# Shaping a minibinder for a DUF1330 protein

The target is a bacterial DUF1330 domain-containing protein.

Target sequence: MITLIESELQRFAAVEDDRPIVMLNLLRFRPDGGRARYDDYIAAVGPLLGRYGAELVYVGEGLPALSAEEGQAWDMVALVRYPSRKAFTDMVADPDYDEKAGHLREAALVEAVLQPTYAAA

Starting binder sequence: HLSPEERLRAEIERYLYLSIQVFETLMAYLRRRKENELPPGASEEARAEAERELEETRARLFEIFKKEVLEEVERML

A model of the two together, with the target as the first chain:
């Protein structure tokens, strides 16, 4: 199960705007096998992303931060583009997400940010 | 103007394209990560071991990915 701020998810879903959304993922892995579990998660969730029209636009290995507050270090950064807010909310509400992938994500991460954005271009 | 059959085919093709794109991007990331773990001047033995480990990882992840893709295509048909 992906952990979301419920009130923000409700506000997010209520916006009637069909523009694409780019989700910024900032990820820190559990030290005991979290990285491998997240690789499994991507492999399992990939076809579900395809069902909802999403694209993995960028993935990068985190390097030591050059400027950051304490605790702001990330092992992996990913950008996922969804065709709309609805595509994302439908995907995380899909029972298949919890059943097939969500437990892998939870088991992989110590901390994460999931930040929706609109692309400038 | 697409027929129902042509529309379903286009939908499946787009689904496969997007799903495979995720898997291939993951594999490219993993290959680069494995390469970054090797020191400069690594022996041929070390490089061969890294390649075997990457192949084993790819095979495991592909089985996860393939299972989900086949299930989804069956659902769409």
């Amino acid at each position: 199960m992906i952990t979301l701020i419920e009130s923000e998810l409700q506000r997010f879903a209520a916006v009637e705007d069909d523009r694409p959304i780019v989700m910024l993922n900032l990820l820190r892995f559990r030290p005991d096998g979290g990285r491998a579990r997240y690789d499994d998660y991507i492999a399992a969730v990939g076809p579900l992303l395809g069902r909802y029209g999403a694209e993995l636009v960028y993935v990068g290995e985190g390097l030591p931060a050059l400027s950051a507050e304490e605790g702001q270090a990330w092992d992996m950064v990913a950008l996922v583009r969804y065709p709309s807010r609805k595509a994302f909310t439908d995907m995380v509400a899909d029972p298949d997400y919890d059943e097939k992938a969500g437990h892998l994500r939870e088991a992989a991460l110590v901390e994460a940010v999931l930040q929706p954005t609109y692309a400038a271009a | 103007h697409l027929s129902p059959e042509e529309r379903l085919r286009a939908e499946i093709e787009r689904y496969l394209y997007l799903s495979i794109q995720v898997f291939e991007t993951l594999m490219a990331y993993l290959r680069r990560r494995k390469e970054n773990e090797l020191p400069p001047g690594a022996s041929e033995e070390a490089r061969a071991e890294a390649e075997r480990e990457l192949e084993e990882t790819r095979a495991r992840l592909f089985e996860i990915f393939k299972k989900e893709v086949l299930e989804e295509v069956e659902r769409m048909l």

Every structure and every change in binding described here is a computed prediction, not a measurement.

## Around the target's D39 and D40

Q: Is the binder substitution R33M expected to enhance or reduce affinity?

A: It is expected to reduce it. R33, on the binder's first helix, forms a salt bridge with target D39 while lying against the similarly charged target R35. Methionine gives up both contacts and rests on target E61. The positive charge seems worth more than the repulsion it brings. The reference, meaning the best design so far and the basis of each new candidate, remains the starting binder.

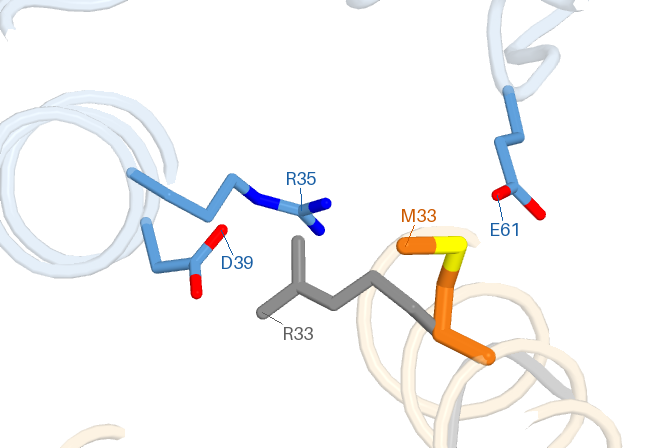
R33M, with the old side chain in gray, the new one in orange and target R35, D39 and E61 in blue. Here and below, any dashes link polar atoms that lie close in one sampled model; the text goes by what most predictions agree on, which may be fewer bonds.

Q: Suppose the binder carried L61K. Would it be predicted to bind more poorly?

A: Yes, it would. On the second helix, L61 sits against target D39, D40 and A43. Lysine pairs with D40 and still meets A43, but leaves D39. Meanwhile binder R60 loses its own salt bridge to target D40, and binder I64 loses target D40 and A43. The new charge pair probably just displaces an existing one, at a cost in packing.

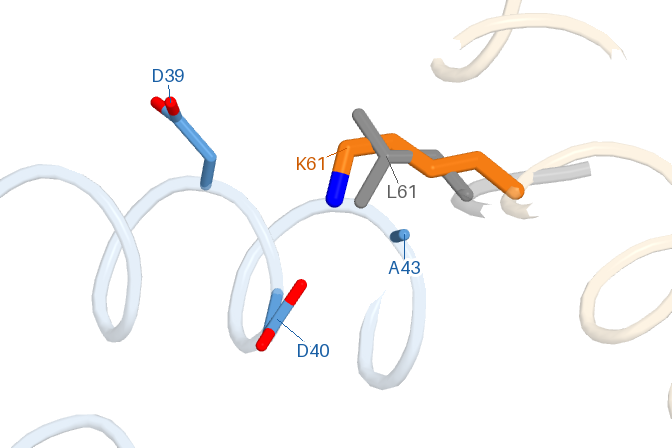
L61K beside target D39, D40 and A43.

## Polar contacts along both helices

Q: Is modelled binding tighter or looser after E68Q?

A: Neither, really. E68, on the second helix, touches target P47 and K100 and forms a salt bridge with the latter. Glutamine still touches both, and trades the bridge for contact with target A44, including a hydrogen bond to its backbone. The exchange appears even, so the reference stands.

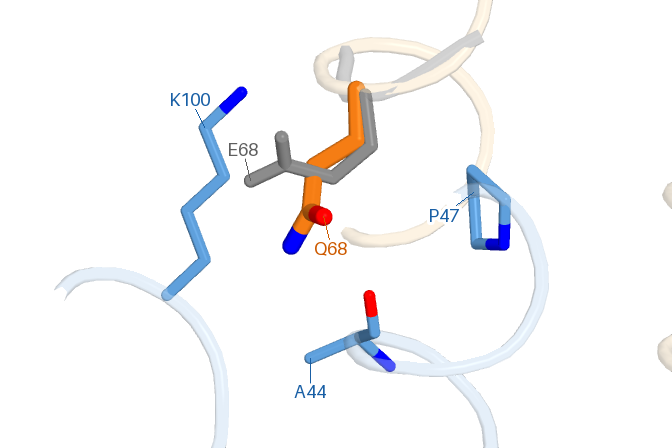
E68Q with target A44, P47 and K100.

Q: How would Q21R change the predicted interaction with the target?

A: It likely wouldn't. Q21, on the first helix, hydrogen-bonds to the backbone of target L56, whereas arginine finds no lasting partner. That bond may therefore contribute little. The reference keeps Q21.

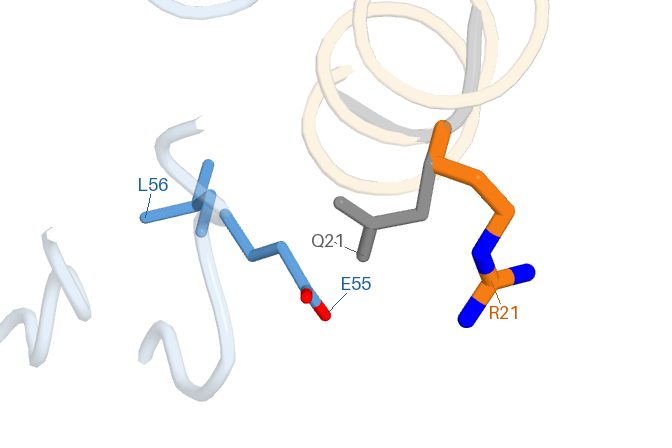
Q21R near target E55 and L56.

Q: Is L30H expected to be affinity-enhancing or affinity-reducing?

A: Reducing, by prediction. Leucine at this first-helix position leans on target D39. Histidine hydrogen-bonds to it instead, while binder R33 loses its salt bridge to that aspartate and binder L61 loses touch with target D40. The new bond may come at its neighbours' expense.

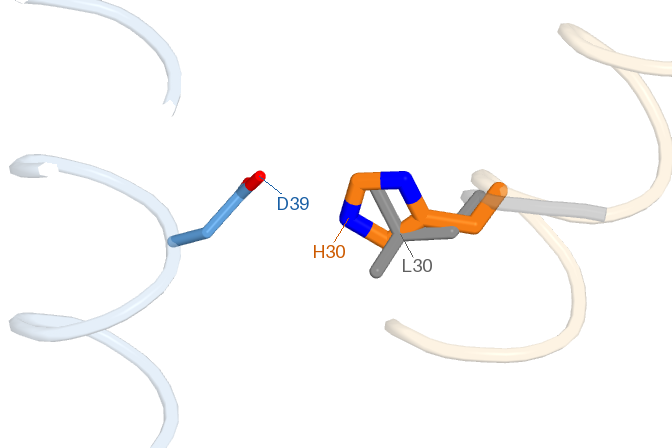
L30H next to target D39.

Q: Suppose E68N were present. Would we expect a poorer binder?

A: No, the prediction is a better one. Asparagine keeps the contact with target P47, lets go of target K100 and hydrogen-bonds to the backbone of target A44. Glutamine makes that bond too without benefit, so the bond alone is not the explanation. Perhaps the shorter amide reaches it with less flexibility to surrender. This candidate becomes the reference, and E68N is carried forward.

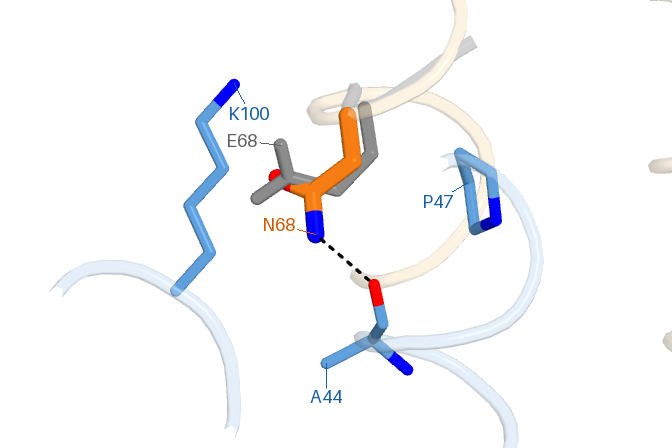
E68N with target A44, P47 and K100.

## The target helix from R35 to A43

Q: Tighter or looser predicted binding after L61F?

A: Much looser. Phenylalanine meets target D39, D40 and A43, just as leucine does, but binder I64 parts from the last two. Binder N68 also exchanges its bond to the backbone of target A44 for one to target K100. The bulky ring plausibly shifts the second helix out of its close fit.

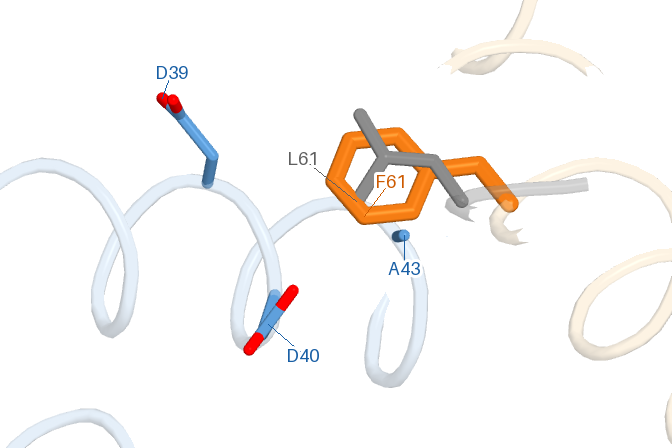
L61F beside target D39, D40 and A43.

Q: How would R33D change the modelled interaction?

A: It would weaken it greatly. Aspartate turns the repulsion from target R35 into a salt bridge, but forfeits the bridge to target D39 and puts negative charge near target E61. Binder Y29 gains contact with target R35, while binder L26 loses target A43. With acids on both sides, this spot seems a poor home for another.

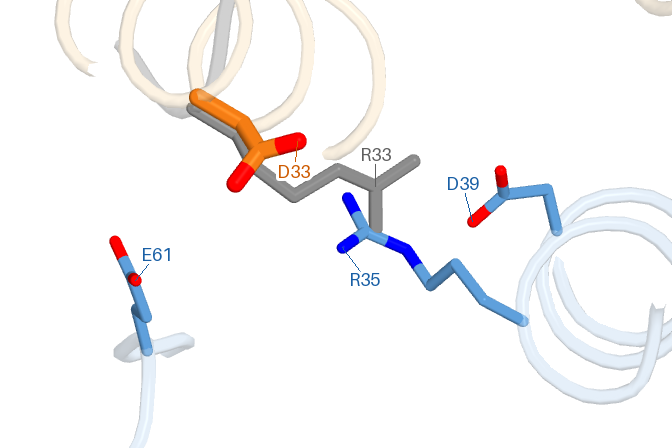
R33D among target R35, D39 and E61.

Q: Should we expect L61I to raise affinity or lower it?

A: It is expected to lower it sharply. Isoleucine holds target D39 and A43 but misses D40, and binder Q21 loses its bond to the backbone of target L56. Isoleucine matches leucine in size but branches nearer the backbone, so shape probably matters here.

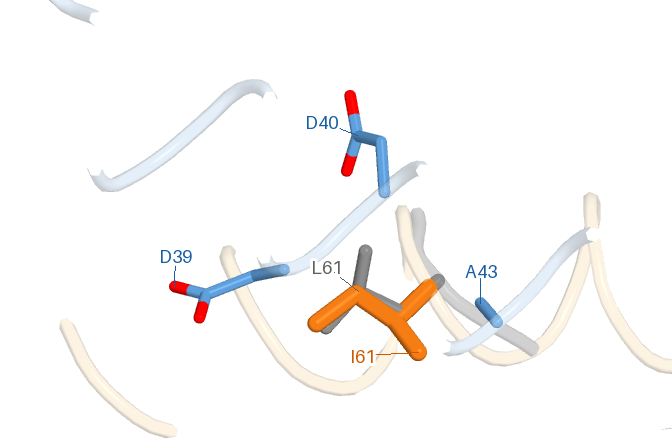
L61I with target D39, D40 and A43.

Q: With L61M in place, would the candidate be a poorer binder?

A: Yes, it is predicted to be far poorer. Methionine also retains target D39 and A43 without D40, and binder L26 comes away from target A43. These modest changes don't fully explain so large a drop, though a flexible, unbranched chain may fill leucine's space badly.

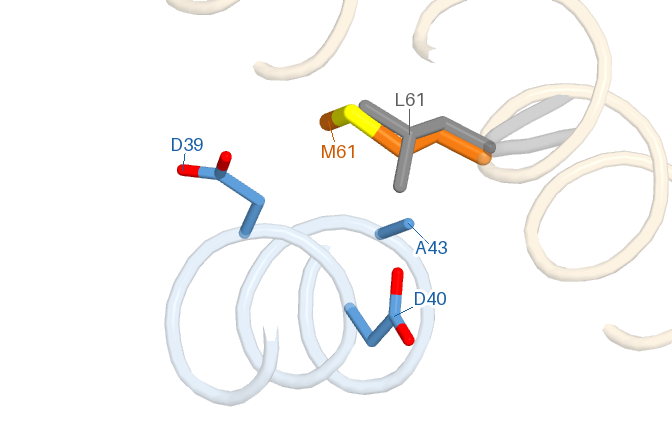
L61M alongside target D39, D40 and A43.

Q: Is computed binding tighter or looser after R33M, now that the reference carries N68?

A: Looser, as before. This time methionine touches both target R35 and E61, but it cannot replace the salt bridge with target D39, and binder L26 loses target A43. The same result in two backgrounds supports a role for arginine's charge.

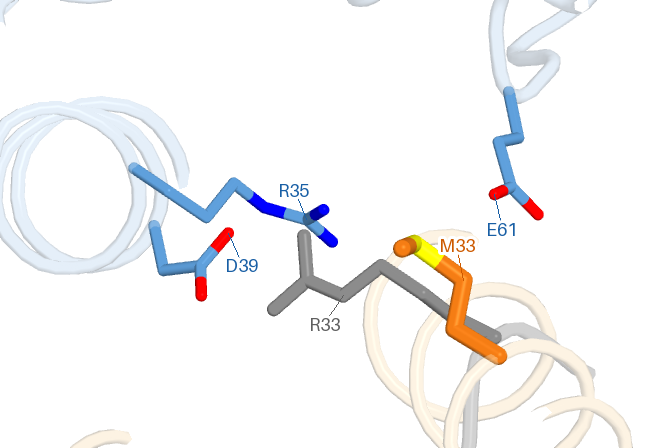
R33M with target R35, D39 and E61.

Q: What would L26K do to the predicted interaction?

A: It would weaken it severely. L26, on the first helix, nestles against target I42 and A43. The lysine candidate cannot be placed reliably on the target, so there are no new contacts to interpret. One likely difficulty is the cost of burying a charge against nonpolar side chains.

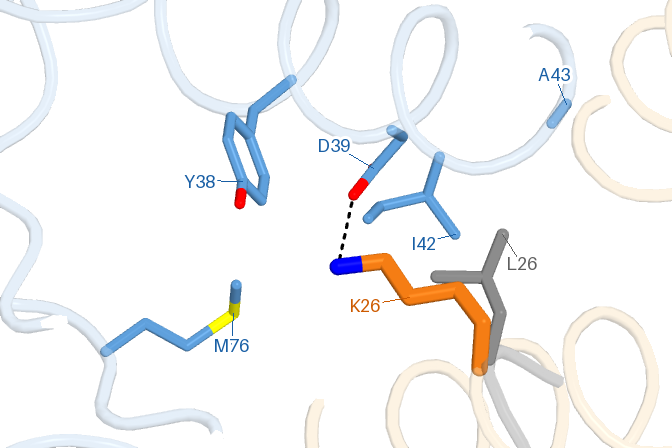
L26K with target Y38, D39, I42, A43 and M76.

Q: Is L26Y expected to enhance or reduce affinity?

A: It is expected to enhance it. Tyrosine keeps target I42, leaves A43 and extends to target L56, V59 and M76, while also touching and hydrogen-bonding to target D39. A large ring with a polar tip seems well suited to a nonpolar patch edged by an acid.

Nearby, binder Q21 gains contact with target E55. Target E61 gains a hydrogen bond from binder Y29 and contact with binder R33, but loses its bond with binder N36. The reference now carries L26Y + E68N.

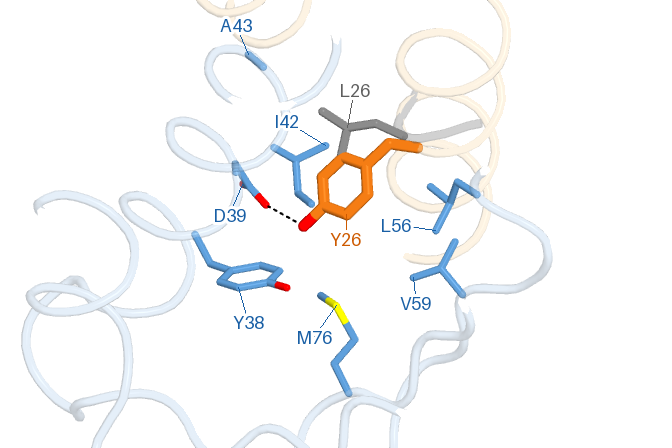
L26Y among target D39, I42, A43, L56, V59 and M76.

## Near the target's G46, R51 and L56

Q: Suppose S19A were present. Would predicted binding be poorer?

A: No, about as good as before. Serine at this first-helix position only grazes target G46, P47 and G50, and alanine does the same. The hydroxyl appears dispensable, though the reference retains it.

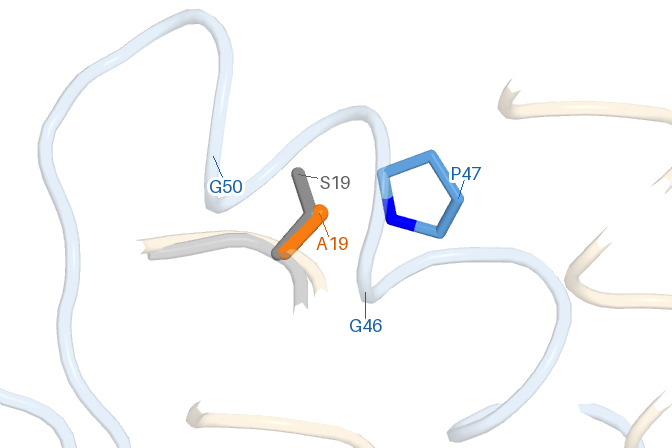
S19A opposite target G46, P47 and G50.

Q: Tighter or looser modelled binding after S19N?

A: Far looser. Asparagine's own contacts with target G46, P47 and G50 remain faint, but others shift. Binder V22 loses target G46, binder Q21 loses target E55, and binder N68 loses its bond to target A44, while binder L18 picks up target G50. The helices may lie too close here to take a larger polar side chain without moving.

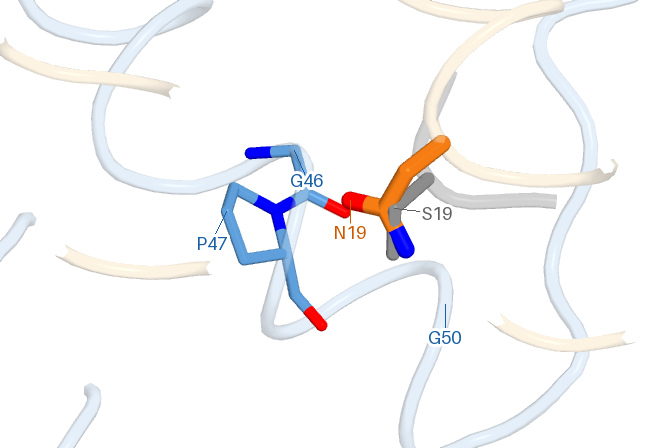
S19N opposite target G46, P47 and G50.

Q: How would R75Q alter the computed interaction?

A: Probably very little. R75, near the end of the second helix, lies close to the positive charge of target R51. Glutamine removes that repulsion and merely brushes R51. Water may already screen the charges at this edge. R75 stays in the reference.

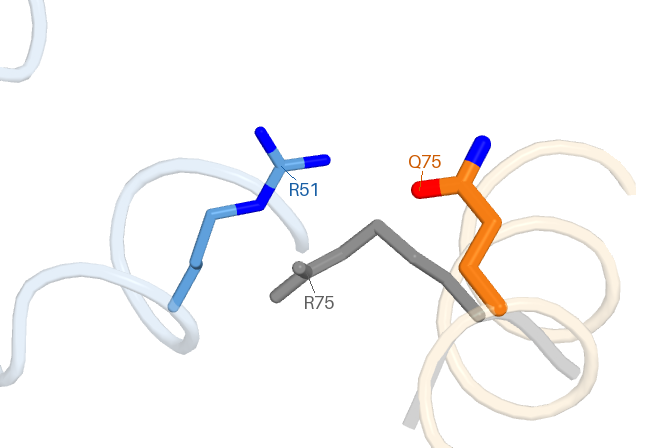
R75Q near target R51.

Q: Is Q21Y expected to be affinity-enhancing or affinity-reducing?

A: It is expected to be neither. Tyrosine gives up glutamine's contact with target E55 and its backbone bond to target L56, which it only skims. Binder V22 loses target L56, binder Y29 loses a hydrogen bond to target R35, and binder E72 approaches the like charge of target D96. The contacts don't explain why this costs so little. The reference is unchanged.

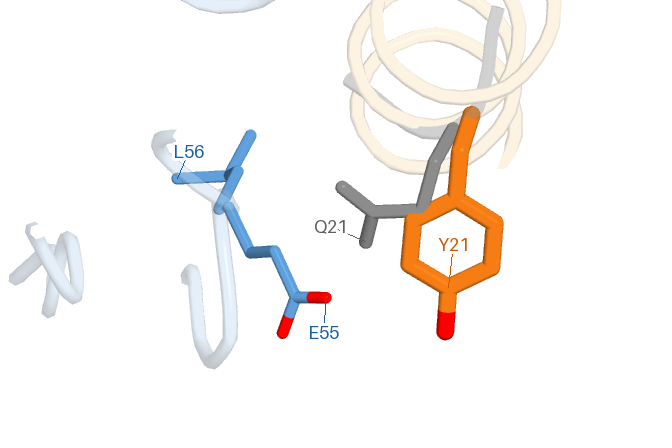
Q21Y beside target E55 and L56.

Q: Suppose the reference carried E72D. Would it become a poorer binder?

A: No, it is predicted to be a better one. On the second helix, E72 lies against target R51 and forms a salt bridge with it. The shorter aspartate keeps the bridge without the packing and sits near target D96, another acid. Binder R75 gains a salt bridge with that D96, although it also nears the positive target K100. The rearranged charge network may be more favorable overall, and E72D is kept.

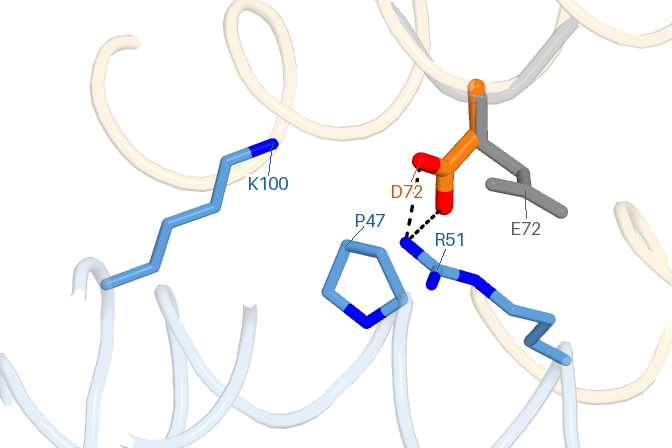
E72D with target P47, R51 and K100.

## The whole interface

The best design carries L26Y + E68N + E72D. It is predicted to bind far better than the starting binder, and its interface is modelled with confidence.

Final binder sequence: HLSPEERLRAEIERYLYLSIQVFETYMAYLRRRKENELPPGASEEARAEAERELEETRARLFEIFKKNVLEDVERML

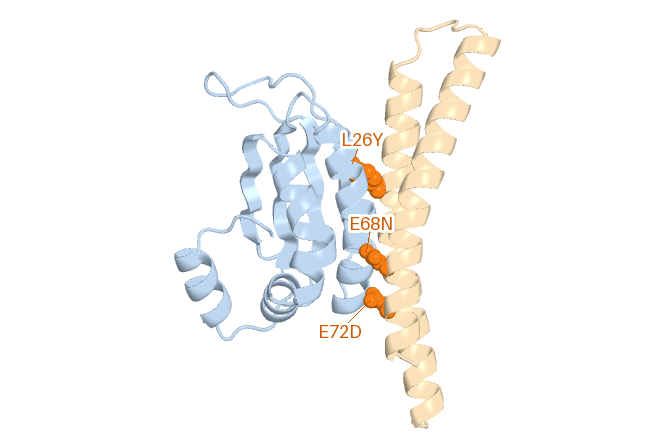
The final complex, with the target in pale blue, the binder in pale orange and the side chains that differ from the start as orange spheres.

On the binder's first helix, the predictions favor tyrosine at 26, spanning target I42, L56, V59 and M76 and bonding to target D39. Binder Y15, V22, T25 and Y29 extend the packing, though none is varied here. Position 30 prefers leucine to histidine, position 19 does best small, and position 21 is tolerant. Arginine beats methionine and aspartate at 33, although its bridge to target D39 is absent from the final model, so that bridge may not be the whole reason.

On the second helix, the predictions favor leucine at 61, seated alongside binder I64 on the target stretch from D39 to A44. They also favor short polar side chains farther along: asparagine at 68 for the backbone of target A44, and aspartate at 72 for target R51.

The binder changes with the heaviest predicted costs are lysine at 26, aspartate at 33, asparagine at 19, and phenylalanine, isoleucine or methionine at 61. The predictions also caution against adding a hydrogen bond or salt bridge to target D39 or D40 when it displaces a neighbour's bond and sacrifices packing.